Q: The target is PatD, a heterocyst frequency control protein from Nostocales: MSFKYQKYQELKTLVELLLSDVNKAHVYDPTWKSLLGEISGFFAREIAVFTDLESRQQSYQTEISKQIRLLEVDMMFLQSAKQTVTIKSRLENIQQRAETLTKYCQTMLEISISVND

The starting design is a 78-residue minibinder: STDAEKDERRRYAELLDRIFDLAEKLLDEAYARYARTGDLEDLIARVGRVEAVLKIVDNNRFAAAAETALKLMKSLQD

In silico complex, binder last:
Amino acid sequence: MSFKYQKYQELKTLVELLLSDVNKAHVYDPTWKSLLGEISGFFAREIAVFTDLESRQQSYQTEISKQIRLLEVDMMFLQSAKQTVTIKSRLENIQQRAETLTKYCQTMLEISISVND
Amino acid sequence: STDAEKDERRRYAELLDRIFDLAEKLLDEAYARYARTGDLEDLIARVGRVEAVLKIVDNNRFAAAAETALKLMKSLQD
């Protein structure tokens, strides 16, 4: 479905902006909280409202929601990190989670195209 | 997908919301405590306990795991 395709593409783009910033970073940047708030708000307003998903699509939507919430908590973990090794580990975890989130978005795009939704 | 499967997915999502709301509350409290006390080791321990419980839902996608995680997260409120 082209409408759902557009929404998952927009979400993926926002997550890729966050991932790009985190990949370059050595410390927490307060603007990431704002961008993650935008990601979370967009998901809630534009994607979470889909109600006629088949089982596989619903599972991915729930998992995407979970990953966004885990990213929010990861930002709190990073904000409190004091040692360089801990900061690096938290940044790496955020990078991996953002990458996973983009992959889930891409999978939903591929499902939407393939199943003639 | 059946009505029962849709209800199970909704229940799972509702459990996740409760878990994350509580986790965020506990983390806020841990940071506020650290701001008052300066006790870094206490902060690290409290954050670590929340993180360990969240790994249960990170690694699993079924309601029983979410129920266990919520129970464990509630136990951290002491």
């Amino acid at each position: 479905m082209s409408f759902k395709y557009q929404k998952y593409q927009e979400l993926k783009t926002l997550v890729e902006l966050l991932l790009s910033d985190v990949n370059k970073a050595h410390v927490y940047d307060p603007t990431w909280k704002s961008l993650l708030g935008e990601i979370s708000g967009f998901f809630a307003r534009e994607i979470a409202v889909f109600t006629d998903l088949e089982s596989r699509q619903q599972s991915y939507q729930t998992e995407i929601s979970k990953q966004i919430r885990l990213l929010e908590v990861d930002m709190m973990f990073l904000q409190s990190a004091k040692q360089t090794v801990t900061i690096k580990s938290r940044l790496e975890n955020i990078q991996q989670r953002a990458e996973t989130l983009t992959k889930y978005c891409q999978t939903m795009l591929e499902i939407s195209i393939s199943v003639n939704d | 997908s059946t009505d029962a499967e849709k209800d199970e997915r909704r229940r799972y999502a509702e459990l996740l919301d409760r878990i994350f709301d509580l986790a965020e509350k506990l983390l806020d409290e841990a940071y506020a405590r650290y701001a008052r006390t300066g006790d870094l080791e206490d902060l690290i321990a409290r954050v670590g306990r929340v993180e360990a419980v969240l790994k249960i839902v990170d690694n699993n996608r079924f309601a029983a795991a979410a129920e266990t995680a919520l129970k464990l997260m509630k136990s951290l409120q002491d």

How does it sit on PatD?

A: The structures and binding effects described here are all computed, not measured. Two binder helices lie against a mostly helical surface. On the first, Phe20 rests against the target's Lys66, Arg69 and Leu70, while Asp17, Asp21 and Glu24 form salt bridges to that arginine. The second helix covers the target's Val73 and Phe77 and pairs with its Arg90 and Arg97. The binder loop that follows reaches the target's Glu63 and Lys66.

Q: The first step changes the binder's aspartate 58 to methionine. Asp58, on the second helix, touches the target's Leu70 and forms a salt bridge with its Arg97. Which way would binding move?

A: Sharply downward, most likely. No reliable pose emerges, so there are no new contacts to interpret. Losing the charge pair with the target's Arg97 is a plausible cause.

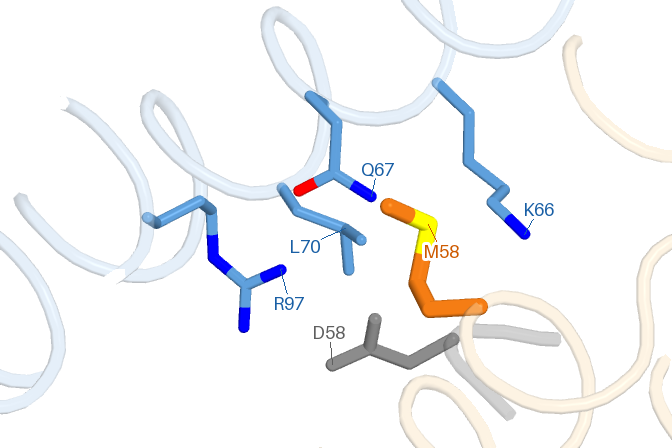
Aspartate 58 to methionine, overlaid on the earlier pose, with the old side chain gray, the new one orange, and the target's Leu70 and Arg97 among the residues in blue. Here and below, any dashes link polar atoms that lie close in one sampled model; the text follows the consensus of the predictions, so the two can differ.

Q: Next come arginine 9 to lysine and leucine 40 to phenylalanine. Arg9, on the first helix, meets the target's Gln58, and Leu40, on the second, grazes its Lys82. Is the pair likely to hurt the interaction?

A: Yes, it is predicted to hurt badly. The binder cannot be placed with confidence, so contacts offer no explanation, and neither replacement can be singled out.

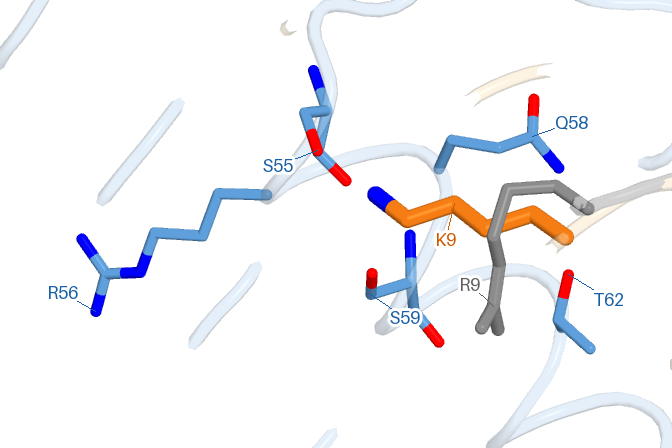
Arginine 9 to lysine, overlaid on the earlier pose near the target's Gln58 and Thr62.

Q: Could changing phenylalanine 20 to glutamine, which removes the ring lying against the target's Lys66, Arg69 and Leu70, weaken the interaction?

A: Yes, it likely weakens it. The binder adopts another pose, where Gln20 only brushes the target's Lys82. The ring probably anchors the helix on the leucine and the hydrocarbon stems of the two basic residues, a job that suits a polar amide poorly.

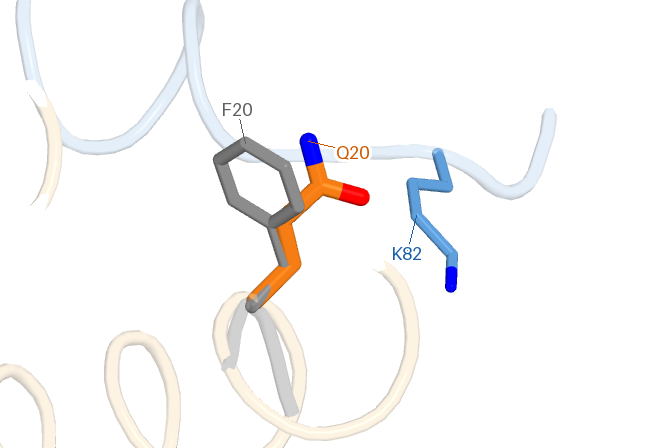
Phenylalanine 20 to glutamine, with the binders superimposed and the target's Lys82 drawn.

Q: Asp28, on the binder's first helix, makes glancing contact with the target's Met76. Does changing aspartate 28 to lysine improve or worsen binding?

A: It greatly improves predicted binding, and this variant becomes the working design. Lys28 also just skims the target's Met76, so contacts don't explain the gain. Removing aspartate may help because it is a poor helix former and adds negative charge to an already acidic stretch of the binder.

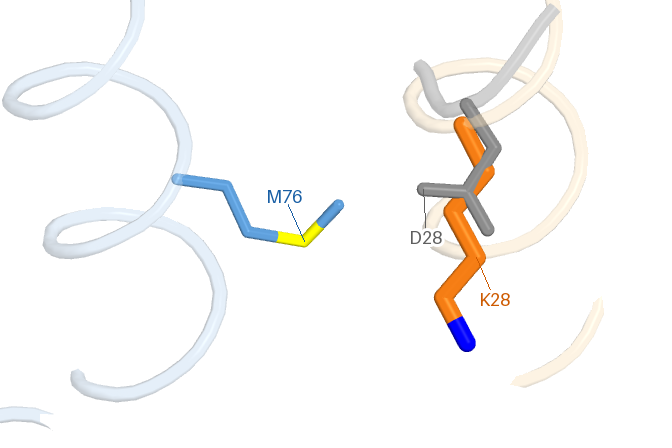
Aspartate 28 to lysine, beside the target's Met76.

Q: Suppose the working design acquires phenylalanine 20 to asparagine and arginine 61 to lysine. Phe20 covers the patch around the target's Leu70, and the loop residue Arg61 starts out paired with the target's Glu63 and hydrogen-bonded to its Tyr104. Where would binding go?

A: Far downward, most likely. In a different pose, Asn20 hardly reaches the target's Lys82, and Lys61 has no stable partner. This resembles glutamine at position 20, suggesting the lost ring matters, though the loop replacement may contribute.

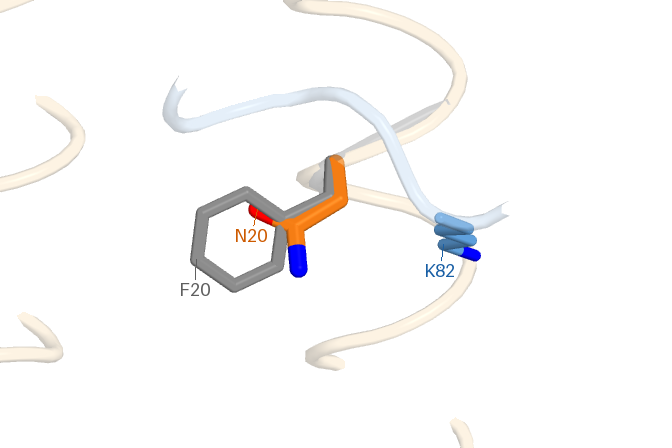
Phenylalanine 20 to asparagine, with the binders superimposed and the target's Lys82 drawn.

Q: On the first helix, Glu24 pairs with the target's Arg69 but lies near its Glu72, while Tyr31 packs against and hydrogen-bonds to the target's Met76 and Ser80. Are glutamate 24 to threonine and tyrosine 31 to methionine likely to hurt?

A: No, together they should help, and both join Lys28 in the working design. Thr24 meets the target's Met76, and Met31 its Ser80. The binder's Lys28, Leu43 and Leu54 also gain packing on the target's Met76, Lys82 and Phe77, respectively. Less repulsion between acids and a closer fit may outweigh the lost polar bonds, but neither replacement is tested alone.

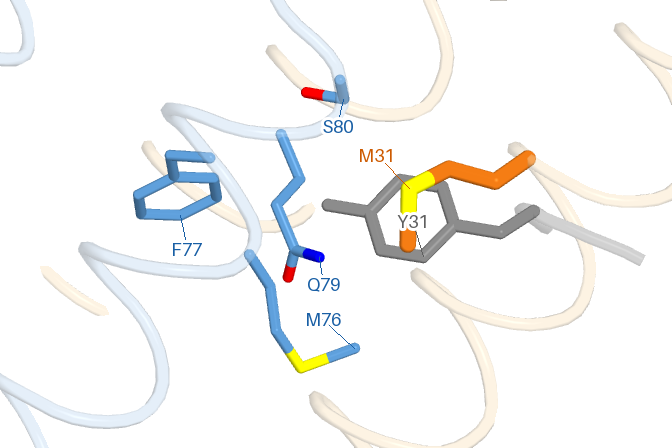
Tyrosine 31 to methionine, near the target's Met76 and Ser80.

Q: The binder's Leu16 leans on the target's Lys66, and Leu43, on the second helix, on the target's Lys82. Could leucine 16 to methionine with leucine 43 to phenylalanine weaken the interaction?

A: Yes, a large loss is predicted. Both keep their partners and Phe43 adds the target's Ser80, but the binder's Tyr12 loses a hydrogen bond to the target's Lys66. The new shapes may disturb how the helices sit, though their separate effects are unknown.

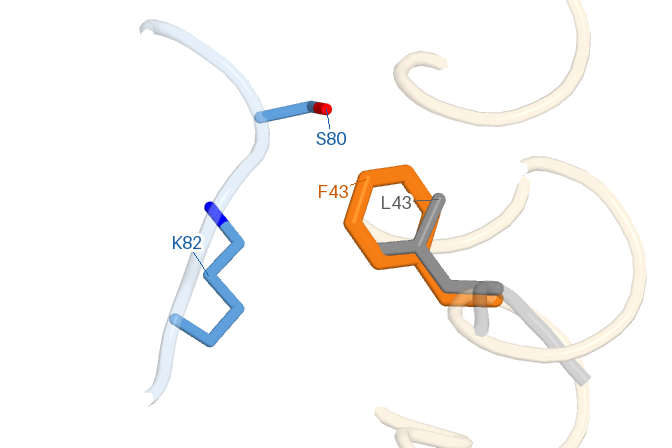
Leucine 43 to phenylalanine, beside the target's Ser80 and Lys82.

Q: The binder's Lys28 now rests on the target's Met76. Is lysine 28 to methionine better or worse for binding?

A: Neither; the prediction looks neutral, and lysine stays. Met28 touches the target's Met76 only lightly. This suggests the earlier gain owes more to removing aspartate than to adding a positive charge.

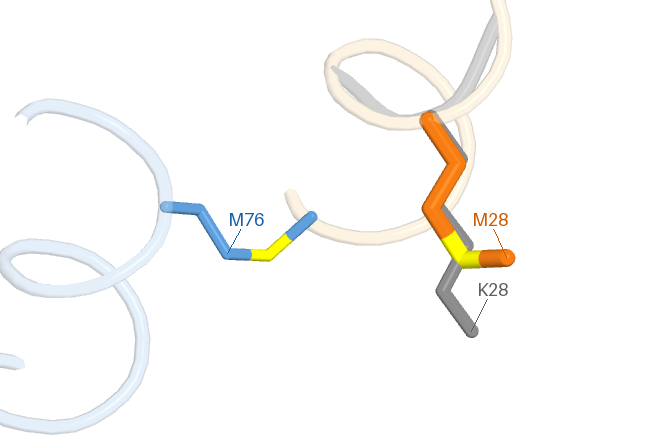
Lysine 28 to methionine, beside the target's Met76.

Q: Take alanine 32 to lysine with tyrosine 34 to alanine, both on the first helix. Ala32 has no lasting target contact, and Tyr34 lies against the target's Lys82. Which direction would binding take?

A: Probably none; it stays flat, and neither is kept. Neither new residue holds a target contact, and the binder's Leu43 and Leu54 lose their packing on the target's Lys82 and Phe77. Contact with that lysine, which sits in a loop, seems to contribute little.

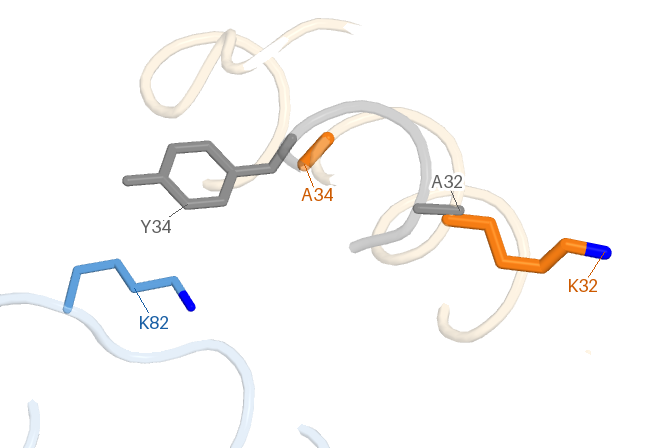
Tyrosine 34 to alanine and alanine 32 to lysine, with the target's Lys82.

Q: On the second helix, Val50 touches the target's Phe77, and Leu54 touches both that ring and the target's Val73. Would valine 50 to glutamate with leucine 54 to phenylalanine hurt?

A: Yes, most likely by a wide margin. The local contacts survive, but the pose shifts, and the binder's Tyr12 and Leu16 lose their hold around the target's Thr62 and Lys66. A charge or a bulkier ring on this hydrophobic patch may lever the first helix out of place.

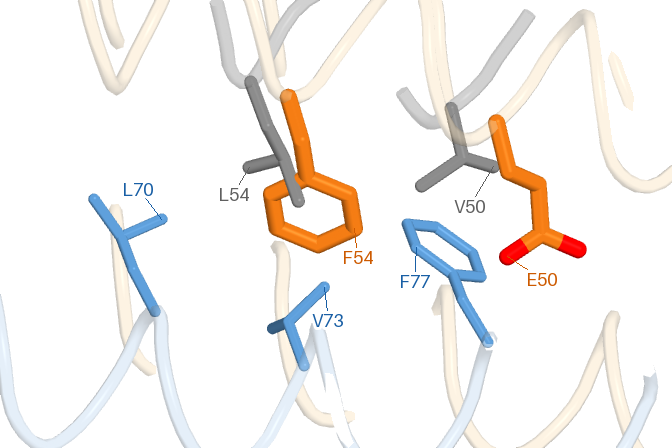
Leucine 54 to phenylalanine and valine 50 to glutamate, with the target's Leu70, Val73 and Phe77.

Q: The binder's Leu40 now contacts the target's Lys82, and the loop residue Asn60 makes a backbone hydrogen bond with the target's Lys66. Could leucine 40 to isoleucine and asparagine 60 to serine weaken binding?

A: Unlikely; it should stay similar, and the working design is unchanged. Ile40 has no consistent contact, while Ser60 keeps the hydrogen bond, presumably because a backbone bond depends little on the side chain.

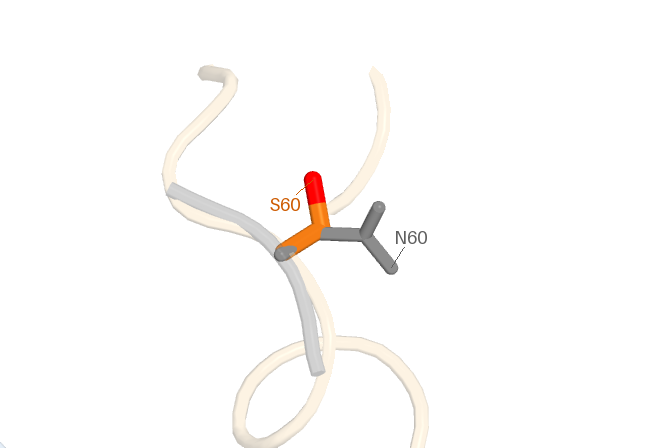
Asparagine 60 to serine, with no target residue close enough to draw.

Q: Does phenylalanine 20 to histidine, at the contact with the target's Lys66, Arg69 and Leu70, improve or worsen binding?

A: It worsens modelled binding. His20 keeps the target's Arg69 and hydrogen-bonds to its Glu72, but leaves its Lys66 and Leu70. The binder's Asp21 also loses its salt bridge. Despite gains elsewhere at the target's Lys66, a smaller, polar ring seems a poor cover for this patch.

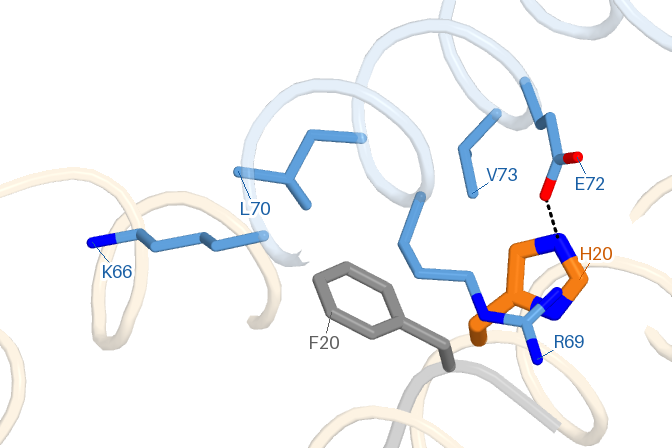
Phenylalanine 20 to histidine, with the target's Lys66, Arg69, Leu70 and Glu72.

Q: If the working design instead takes phenylalanine 20 to tyrosine, on that same patch, which way does binding move?

A: Steeply downward, most likely. Tyr20 keeps the ring's partners, but the binder's Leu54, Asp58 and Asn60 lose contacts with the target's Val73, Leu70 and Lys66, respectively. Making room for the hydroxyl may unseat the second helix and loop.

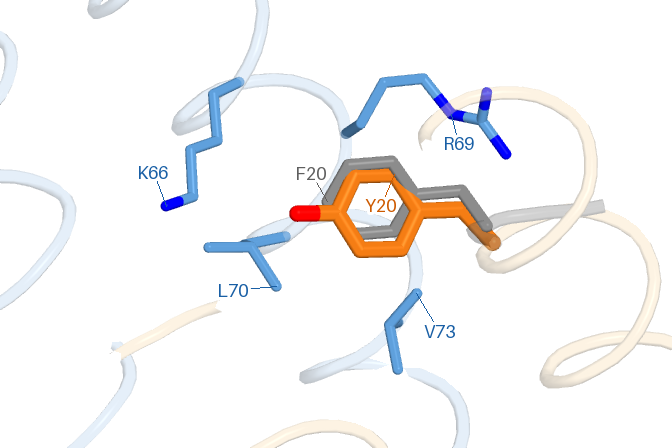
Phenylalanine 20 to tyrosine, with the target's Lys66, Arg69, Leu70 and Val73.

Q: The binder's Asp17 forms a salt bridge with the target's Arg69, which the Phe20 ring also touches. Is aspartate 17 to glutamine with phenylalanine 20 to glutamine likely to do harm?

A: Yes, severe harm is expected, and no dependable pose appears. Glutamine at position 20 is already unfavorable alone in the starting design, and removing a neighboring salt bridge may compound that.

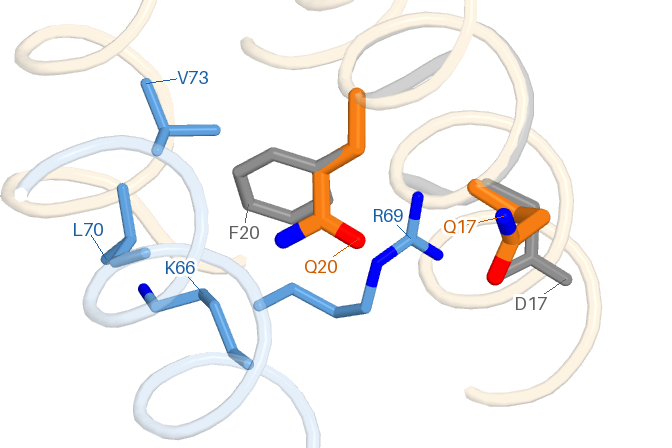
Phenylalanine 20 to glutamine and aspartate 17 to glutamine, overlaid on the earlier pose by the target's Lys66, Arg69 and Leu70.

Q: The binder's Val47 sits against the target's Phe77, and its Arg61 pairs with the target's Glu63. Might valine 47 to glutamine plus arginine 61 to tyrosine weaken the interaction?

A: Probably not; it should be much the same, and neither carries forward. Gln47 retains the target's Phe77 and hydrogen-bonds to its Ser80, while Tyr61 touches the target's Glu63 without a salt bridge. The binder's Leu43 and Leu54 shed some packing, so gains and losses may cancel.

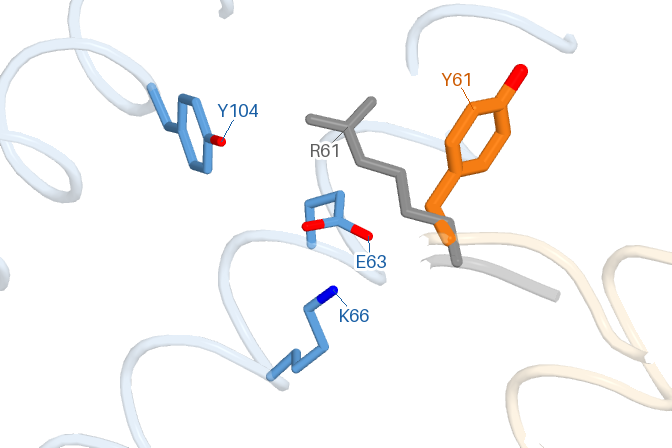
Arginine 61 to tyrosine, with the target's Glu63, Lys66 and Tyr104.

Q: The binder's Arg9 meets the target's Gln58. Does arginine 9 to leucine raise or lower affinity?

A: Neither, by prediction, so arginine stays. Leu9 contacts the target's Gln58 and Ser59, and the binder's Ser1 and Glu5 reach the target's Ser55. Position 9 apparently needs no positive charge, and the added contacts bring no clear benefit.

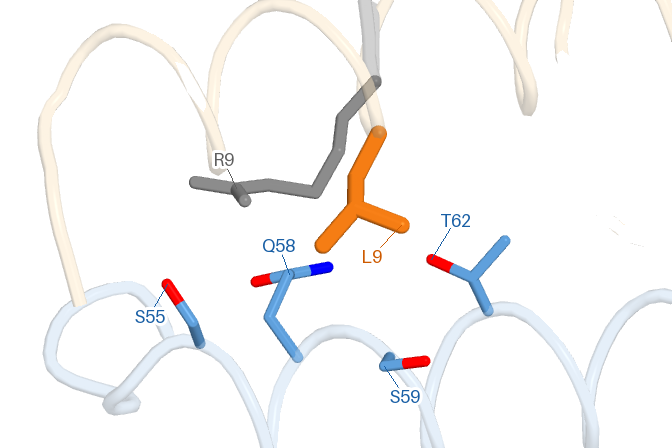
Arginine 9 to leucine, near the target's Ser55, Gln58 and Ser59.

Q: Consider phenylalanine 20 to glycine with glutamate 51 to aspartate. Phe20 covers the target's Leu70 patch, and Glu51, on the second helix, touches the target's Phe77 and pairs with its Arg90. Where would binding head?

A: Far lower, in all likelihood. Asp51 preserves both interactions, whereas Gly20 offers only a backbone hydrogen bond to the target's Arg69. Lost ring packing and glycine's tendency to loosen helices are plausible causes, although the shorter acid could contribute.

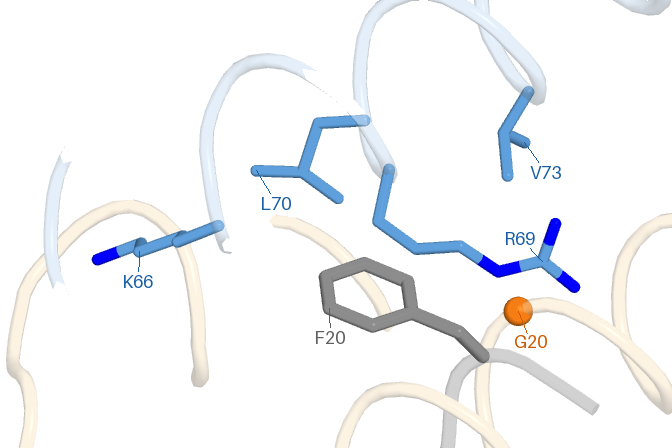
Phenylalanine 20 to glycine, with the target's Lys66, Arg69 and Leu70.

Q: The binder's Thr24 and Leu40 contact the target's Met76 and Lys82, respectively. Is a step with threonine 24 to isoleucine and leucine 40 to serine likely to hurt?

A: No, the interaction probably stays level, and the working design stands. Ile24 keeps the target's Met76, Ser40 grazes its Lys82, and the binder's Lys28, Met31 and Leu43 lose their packing. This end of the interface appears forgiving.

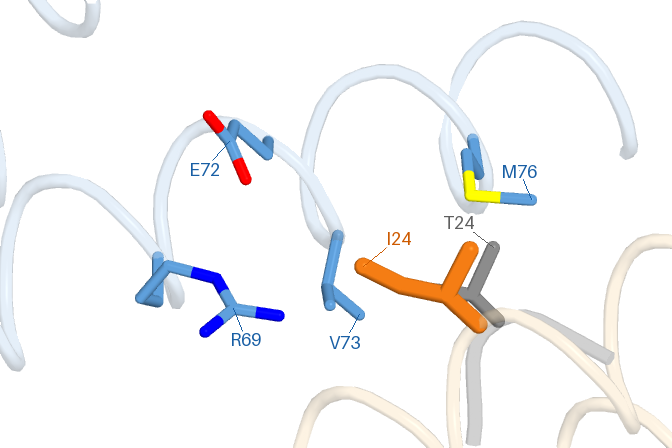
Threonine 24 to isoleucine, with the target's Arg69, Glu72, Val73 and Met76.

Q: Could valine 47 to tyrosine with leucine 54 to methionine weaken binding? Both old residues touch the target's Phe77, and Leu54 also meets the target's Val73.

A: Yes, it likely weakens. Tyr47 reaches the target's Phe77 and Ser80, but Met54 leaves its partners and merely brushes the target's Leu70. Some packing on the target's Met76 and Lys82 also goes. Leucine may fit position 54 better, though the bulky tyrosine could share responsibility.

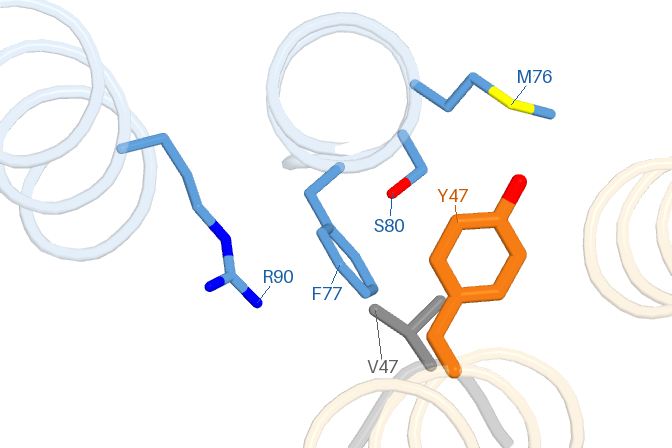
Valine 47 to tyrosine, with the target's Met76, Phe77, Ser80 and Arg90.

Q: Which design comes out best overall?

A: The one carrying glutamate 24 to threonine, aspartate 28 to lysine and tyrosine 31 to methionine. It is predicted to bind far better than the start, with a confidently modelled interface. Its sequence is: STDAEKDERRRYAELLDRIFDLATKLLKEAMARYARTGDLEDLIARVGRVEAVLKIVDNNRFAAAAETALKLMKSLQD

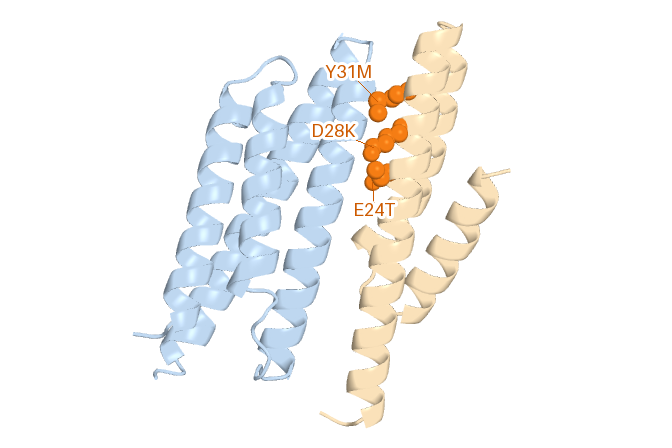
The final complex, with the target pale blue, the binder pale orange, and side chains that differ from the start as orange spheres.

Q: What does this target want from a binder?

A: Most clearly, the predictions favor phenylalanine at binder position 20, against the target's Lys66, Arg69 and Leu70. Glutamine, histidine and even tyrosine each fare worse alone. They also favor Asp58 facing the target's Arg97. The best design keeps acids at 17, 21 and 51 opposite the target's Arg69 and Arg90, though these are not tested singly.

Paired replacements suggest keeping compact aliphatic side chains at binder positions 50 and 54, over the target's Val73 and Phe77, and leucines at 16 and 43. Near the target's Met76 and Ser80, the predictions favor lysine or methionine at 28, and an uncharged residue at 24 together with methionine at 31. Binder positions 9, 32, 34, 40, 47, 60 and 61 tolerate some replacements without clear gain.

They argue against aspartate at 28, against altering the ring at 20, and, less certainly, against adding charge or aromatic bulk over the target's Phe77.